The target was a bacterial DNA-binding transcriptional regulator of the ArsR family.

Target sequence: MHADKQTSTGASHGPADTAPLVELDSPTVELAAEVFGMLADATRVRIVLVLSTGEHAVNDLAEAVGKTPASVSQHLAKLRLARIVATRQEGTRVFYRLINGHARRLVADAIFQAEHSVAGVGGADAIPPHHRNDDARGPVTAGDSDA

Starting binder sequence: GLSYEEMLRIVNSLDDDDDFDDDDFDDDDFADDPDATKFLNEIADVADKNDPYQVFLVFLARVPYIRRSRRKGKKIIRAAKKLFRLYLRQRRYQ

Folding the sequences together gives this model.
């Protein structure tokens, strides 16, 4: 329903500006909240960041994030159950990988948001040093600086 | 097998006398607990290759062994319930 129905193909000026991505009472809203809850742990964020560079075994992840292999193994099990991480077996070795790019993008956006909060009130004029022009969809998008 | 709703009802009824409403996915001190790690990995391993009903059966079969850890067992089961609810909901909408 658009008050000014200028064309029957309202795709050009209909929901593109302000429409929500999904109905507010959609069951996927609660699933999305659970994904955010799964990523609301610094160790799991670090695991996602390391896995963004490729597949890793549990001991490599443990060393990279500064935790015991048992602790990392438990975090990985949670990420597997949440369908963020998958395994691949090679002989007796198990390697972990991100199933797709969504978790990486969520984590990257959260880091960018956190860096804007530290960089100051100006936001748009305080570009975080390690995000300068190296993530095409993250902080460089002109829309993000205006919206 | 059982429907997703029936499996969820049974899972939610486990250890009902525990009224702590910690709904976050924050980790407890049990992150270094080998029983918790083994339990969660076993569930995840089964979930990789089996339908949700088989995962549910494995989950139920392990509860008595985890419960023997007294206080840690209740926390582990509560955390696993949250993860298993997420697992079932995701599979329902796949």
């Amino acid at each position: 329903m658009h008050a000014d129905k200028q064309t029957s193909t309202g795709a050009s000026h209909g929901p593109a500006d302000t429409a929500p991505l999904v109905e507010l009472d959609s069951p996927t809203v609660e699933l999305a909240a659970e994904v955010f809850g799964m990523l609301a742990d610094a160790t799991r964020v670090r695991i996602v960041l390391v896995l963004s560079t490729g597949e890793h075994a549990v001991n490599d992840l443990a060393e990279a994030v500064g935790k015991t292999p048992a602790s990392v193994s438990q975090h990985l099990a949670k990420l597997r159950l949440a369908r963020i991480v998958a395994t691949r077996q090679e002989g007796t070795r198990v390697f972990y990988r991100l199933i797709n790019g969504h978790a990486r993008r969520l984590v990257a956006d959260a880091i960018f948001q956190a860096e804007h909060s530290v960089a100051g009130v100006g936001g748009a004029d305080a570009i975080p040093p390690h995000h300068r022009n190296d993530d095409a969809r993250g902080p460089v998008t002109a829309g993000d600086s205006d919206a | 097998g059982l429907s997703y709703e029936e499996m969820l009802r049974i899972v939610n009824s486990l250890d009902d006398d525990d009224d702590f409403d910690d709904d976050d996915f924050d980790d407890d001190d049990f992150a270094d607990d080998p029983d918790a790690t083994k339990f969660l990995n076993e569930i995840a391993d089964v979930a990789d290759k089996n339908d949700p009903y088989q995962v549910f059966l494995v989950f139920l079969a392990r509860v008595p062994y985890i419960r023997r850890s007294r206080r840690k067992g209740k926390k582990i089961i509560r955390a696993a319930k949250k993860l298993f609810r997420l697992y079932l909901r995701q599979r329902r909408y796949q």

All structures and binding effects described here were predicted by computation, and none was measured in an experiment.

The first round combined Ala44→Asp and Leu86→Tyr. Ala44, in binder helix 3, lay against the target's Ala77 and Arg80, with a backbone hydrogen bond to the latter. Leu86, in helix 5, touched the target's Glu34 and Ala82. For binding to the target, the pair was predicted to be strongly detrimental. The variant could not be placed reliably on the target, and neither substitution could be blamed alone. The starting design was retained.

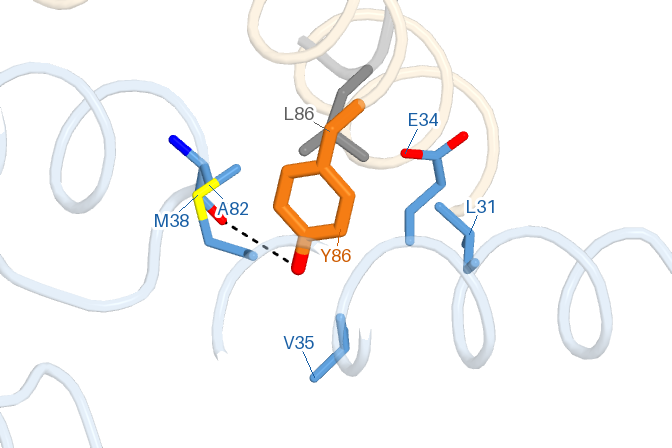
Leu86→Tyr is shown with the old side chain in gray, the new one in orange, and target residues including Glu34, Met38 and Ala82 in blue. The close-ups each come from a single predicted structure, whose polar contacts are dashed; only those that persist from model to model count as bonds in the text.

Round two made Leu83→Tyr in helix 5, where the leucine rested on the target's Lys78 and Leu81. The computed binding verdict was favorable. Tyrosine kept both contacts and also reached the target's Met38, while binder Asn41 gained a hydrogen bond to target Arg80. The larger ring probably covered more nonpolar surface. This variant became the best design so far.

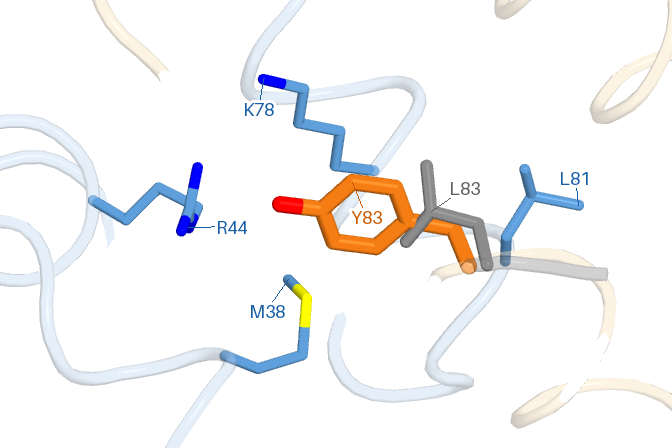
Leu83→Tyr is shown with target Met38, Arg44, Lys78 and Leu81.

In round three, Asp45→Thr replaced a helix 3 residue that formed a salt bridge with the target's Arg80. Set against the best design so far, the variant was modelled as a much weaker binder and was discarded. Threonine still hydrogen-bonded to Arg80, which suggested that a neutral hydroxyl could not stand in for the negative charge.

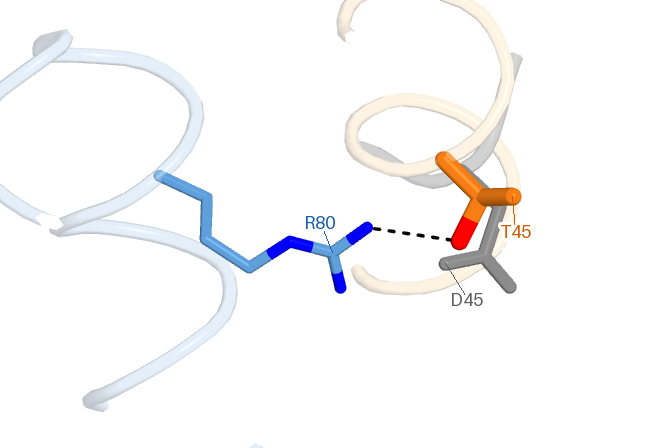
Asp45→Thr is shown with target Arg80.

Round four paired Asp27→Pro with Ala44→Ile. Asp27, in helix 2, formed salt bridges with the target's Arg44 and Lys78, while binder Ala44 now sat against target Arg80 and Leu81. The predicted effect on binding was severely detrimental, and both were dropped. No dependable bound arrangement emerged. Proline removes the charge and can break a helix, and isoleucine may have fitted poorly, but their effects could not be separated.

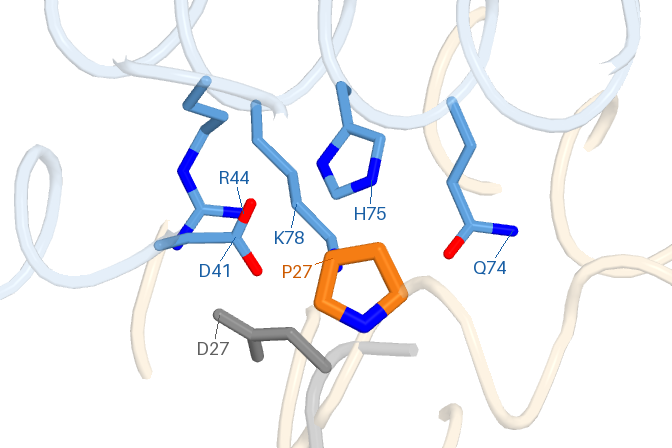
Asp27→Pro, laid onto the earlier design's pose, is shown with target Asp41, Arg44 and Lys78.

Round five tried Ala44→Trp, at the same contact with Arg80 and Leu81, together with Arg91→Glu. Arg91, in helix 5, lay near the like charge of the target's Arg83. For this pair, the computed verdict was strongly unfavorable, and neither was kept. The binder's placement was again uncertain. The bulky indole may have outweighed any relief of repulsion, although the charge reversal was never tested alone.

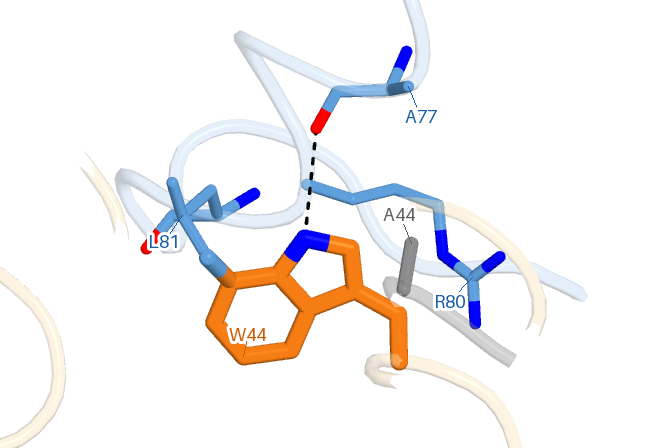
Ala44→Trp is shown with target Ala77, Arg80 and Leu81.

In round six, Gln90→Leu changed a helix 5 residue that hydrogen-bonded to the backbone of the target's Ala82. The variant was predicted to bind more strongly than the best design so far. Leucine settled against the target's Leu31, Ala82 and Arg83. Binder Leu86 and Arg91 gained contacts with target Met38 and Arg83, respectively, while binder Ala31 lost touch with target Ser71. Nonpolar packing apparently repaid the lost hydrogen bond, and Leu90 was carried forward with Tyr83.

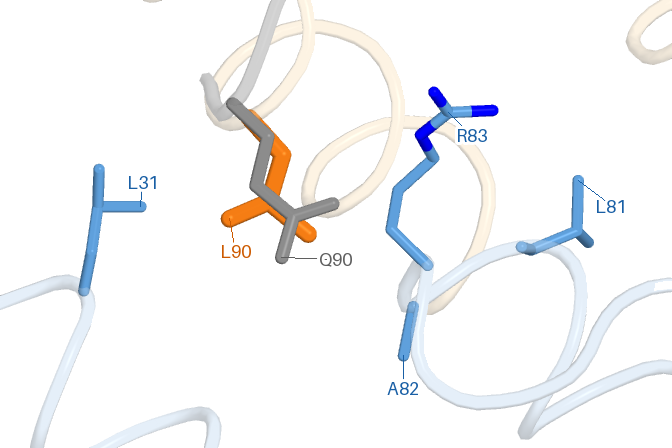
Gln90→Leu is shown with target Leu31, Leu81, Ala82 and Arg83.

Round seven exchanged that leucine, lying on target Leu31, Ala82 and Arg83, for its isomer through Leu90→Ile. For binding, the substitution was predicted to be about neutral. Isoleucine touched the same residues, and binder Tyr87 gained a contact with target Arg83. The patch seemed to accept either aliphatic shape, and Leu90 stayed.

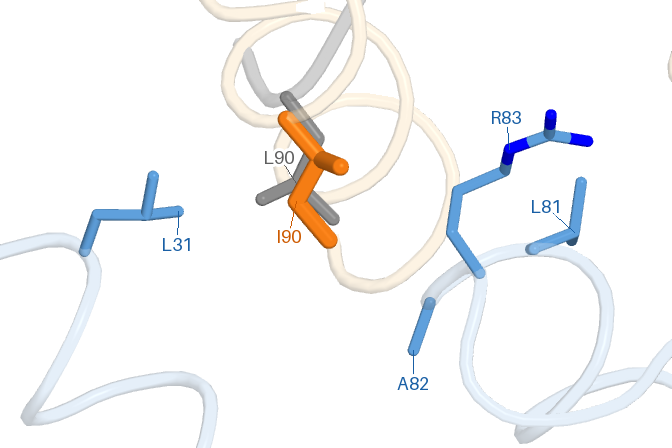
Leu90→Ile is shown with target Leu31, Leu81, Ala82 and Arg83.

Round eight made Tyr87→Arg in helix 5, where the tyrosine leaned on the target's Leu81. The modelled binding verdict was highly unfavorable. Arginine still reached Leu81 but also met the target's Arg83, bringing positive charges together. Binder Leu90 lost its contact with target Leu31, and binder Arg91 its packing against Arg83. Repulsion probably disturbed this end of the helix, and Tyr87 was retained.

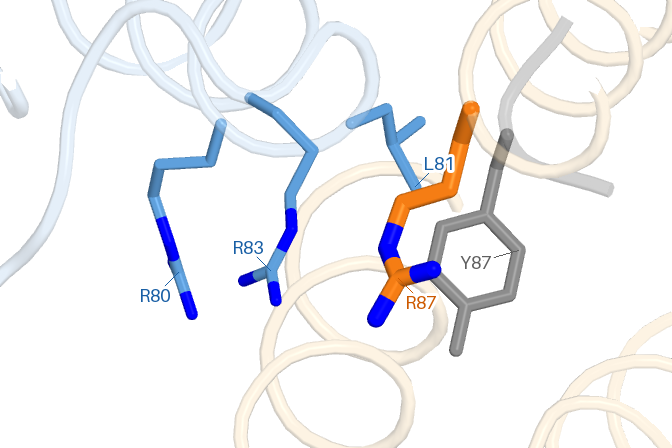
Tyr87→Arg is shown with target Arg80, Leu81 and Arg83.

In round nine, Arg89→Tyr replaced a helix 5 residue that touched the target's Leu31 and formed a salt bridge with its Glu34. Compared with the best design so far, the variant was a weaker predicted binder and was set aside. Tyrosine preserved the Leu31 contact but not the salt bridge, whose loss was the likely cost.

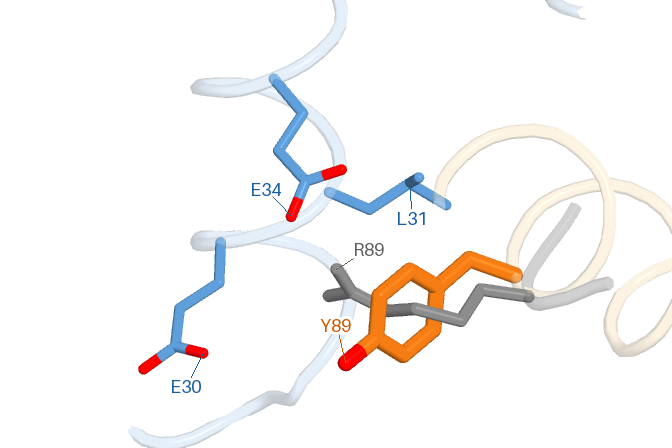
Arg89→Tyr is shown with target Glu30, Leu31 and Glu34.

Round ten tried Arg89→Ile, removing the same partner of target Leu31 and Glu34. This substitution was computed to be detrimental to binding. Isoleucine likewise kept only the Leu31 contact. Since aromatic and aliphatic replacements both fell short, the positive charge appeared to matter, and Arg89 remained.

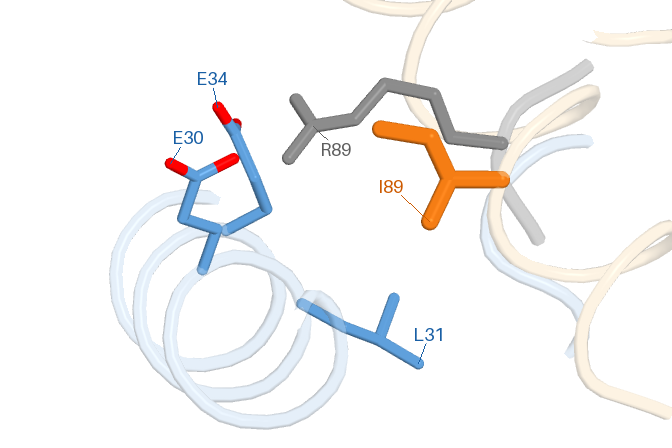
Arg89→Ile is shown with target Glu30, Leu31 and Glu34.

Round eleven made Ala44→Val alone. The alanine touched the target's Arg80 and Leu81 and hydrogen-bonded to Arg80 through its backbone. The predicted verdict on binding was strongly unfavorable, and valine was rejected. It touched both residues, but the hydrogen bond was gone. Branching at the β carbon, which suits helices poorly and adds bulk beside the backbone, may have spoiled the close approach.

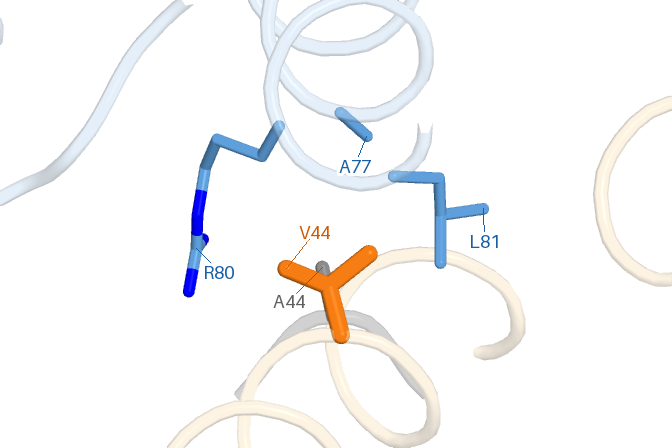
Ala44→Val is shown with target Ala77, Arg80 and Leu81.

Round twelve lengthened two acidic side chains in helix 2 through Asp28→Glu and Asp32→Glu. Asp28 lay near the like charge of the target's Asp41, and Asp32 only grazed its Thr68 and Ser71. The variant was modelled as roughly equivalent in binding to the best design so far. Neither glutamate held a lasting contact, and binder Tyr93 lost touch with target Thr28. These side chains probably contributed little at either length, and the aspartates stayed.

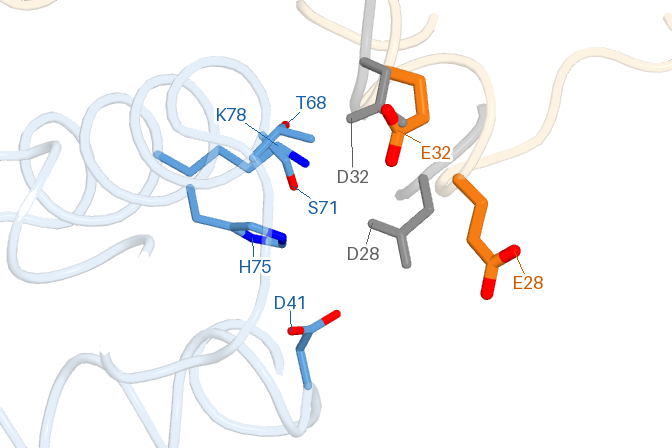
Asp28→Glu and Asp32→Glu are shown with target Asp41, Thr68 and Ser71.

In round thirteen, Ile43→Tyr altered a helix 3 residue that rested on the target's Leu81. For binding, the substitution was predicted to be highly detrimental. Tyrosine scarcely reached Leu81, and binder Leu86 lost its contact with target Met38. The long, flat side chain may have fitted badly and shifted neighboring packing, so Ile43 was kept.

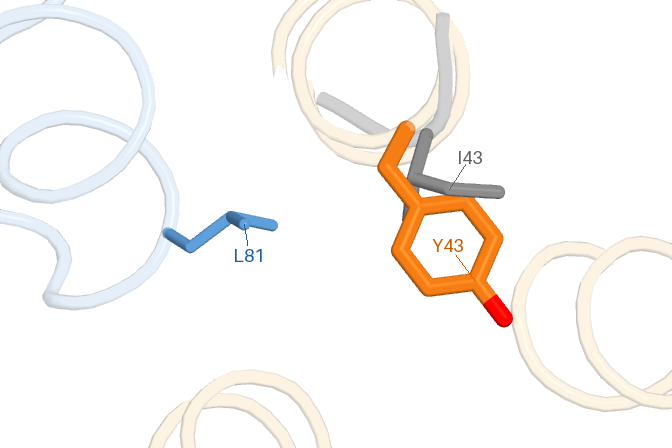
Ile43→Tyr is shown with target Leu81.

Round fourteen made Asp48→Leu in helix 3. The aspartate formed a salt bridge with the target's Arg80 and a hydrogen bond with its Thr87. The computed binding verdict was unfavorable, and the substitution was dropped. Leucine merely brushed Thr87, and this polar site probably offered it little to offset the lost interactions.

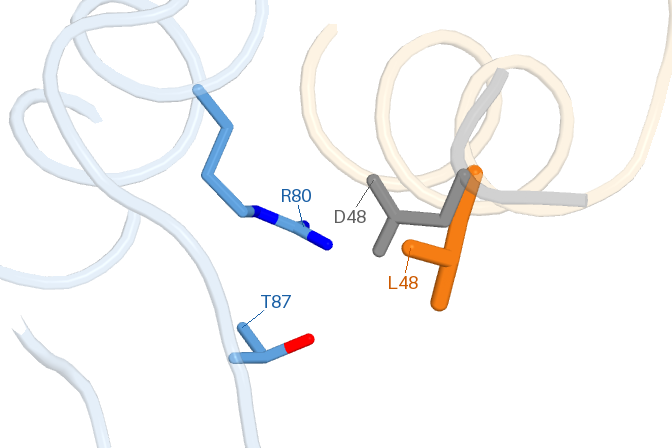
Asp48→Leu is shown with target Arg80 and Thr87.

Round fifteen introduced Ala44→Asn where the alanine met target Arg80 and Leu81. Set against the best design so far, the variant was predicted to bind about equally well. Asparagine kept the packing and the backbone hydrogen bond to Arg80, and added hydrogen bonds to the target backbone at Ala77 and Leu81. Elsewhere, binder Asp33 gained a backbone hydrogen bond to target Gln74, binder Leu40 traded target Gln74 and Lys78 for Ala77, and binder Asn41 lost its hydrogen bond to target Ser73. Gains and losses apparently cancelled. Ala44 stayed, although size alone evidently did not govern this position.

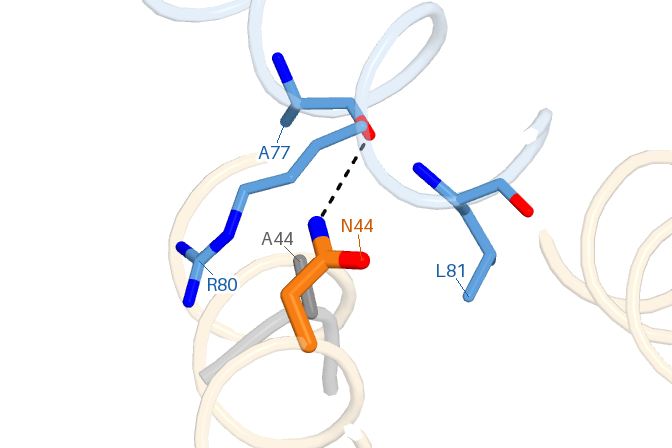
Ala44→Asn is shown with target Ala77, Arg80 and Leu81.

Round sixteen combined Ala31→Leu and Asp48→Glu. The backbone of Ala31, in binder helix 2, hydrogen-bonded to the target's Gln74, while Asp48 engaged target Arg80 and Thr87. For binding to the target, the pair was predicted to be beneficial, and both were adopted. The new leucine kept the backbone bond and also packed against Gln74. Glutamate preserved the aspartate's interactions, packed against target Ala86 and Thr87, and hydrogen-bonded to the Thr87 backbone. Longer reach may have helped at either site, but the credit could not be divided.

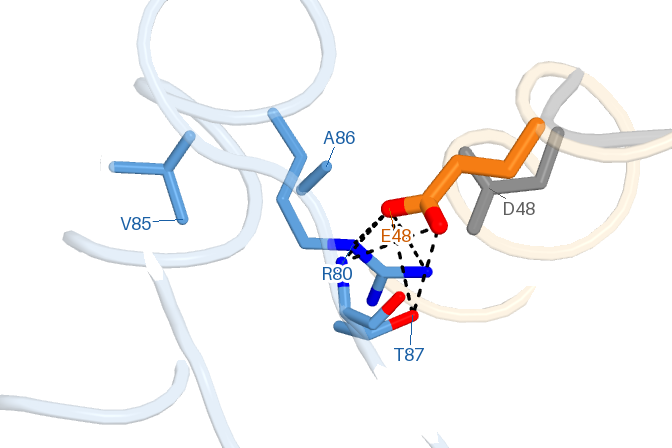
Asp48→Glu is shown with target Arg80, Val85, Ala86 and Thr87.

The best design overall carried Ala31→Leu, Asp48→Glu, Leu83→Tyr and Gln90→Leu. It was predicted to bind far better than the starting design, and its interface was modelled with confidence.

Final binder sequence: GLSYEEMLRIVNSLDDDDDFDDDDFDDDDFLDDPDATKFLNEIADVAEKNDPYQVFLVFLARVPYIRRSRRKGKKIIRAAKKYFRLYLRLRRYQ

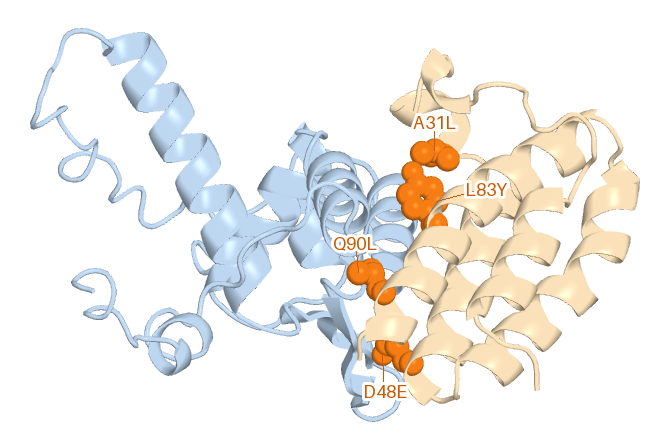
The final complex is shown with the target in pale blue, the binder in pale orange, and the side chains that differ from the start as orange spheres.

Taken together, the predictions favored an interface carried mainly by binder helices 3 and 5. Helix 3 surrounded the target's Arg80, with acidic side chains preferred at positions 45 and 48 and a hydrogen bond from Asn41. Position 44 accepted alanine or asparagine, both of which preserved the backbone bond to Arg80, and position 43 preferred isoleucine to tyrosine. Binder Leu31, Thr37 and Leu40 gathered around the target's Gln74, though their individual contributions were untested.

On helix 5, the predictions favored tyrosines at positions 83 and 87 against the target's Leu81, with the former also reaching Met38. They favored leucine or isoleucine at position 90 for the patch around target Leu31 and Ala82, and arginine at position 89 to pair with target Glu30 and Glu34. They disfavored neutral replacements for the salt-bridging residues at 45, 48 and 89, a positive charge at 87 beside the target's Arg83, and valine at 44. Aspartate, isoleucine and tryptophan at 44 were also suspect, although each was tried only alongside another substitution.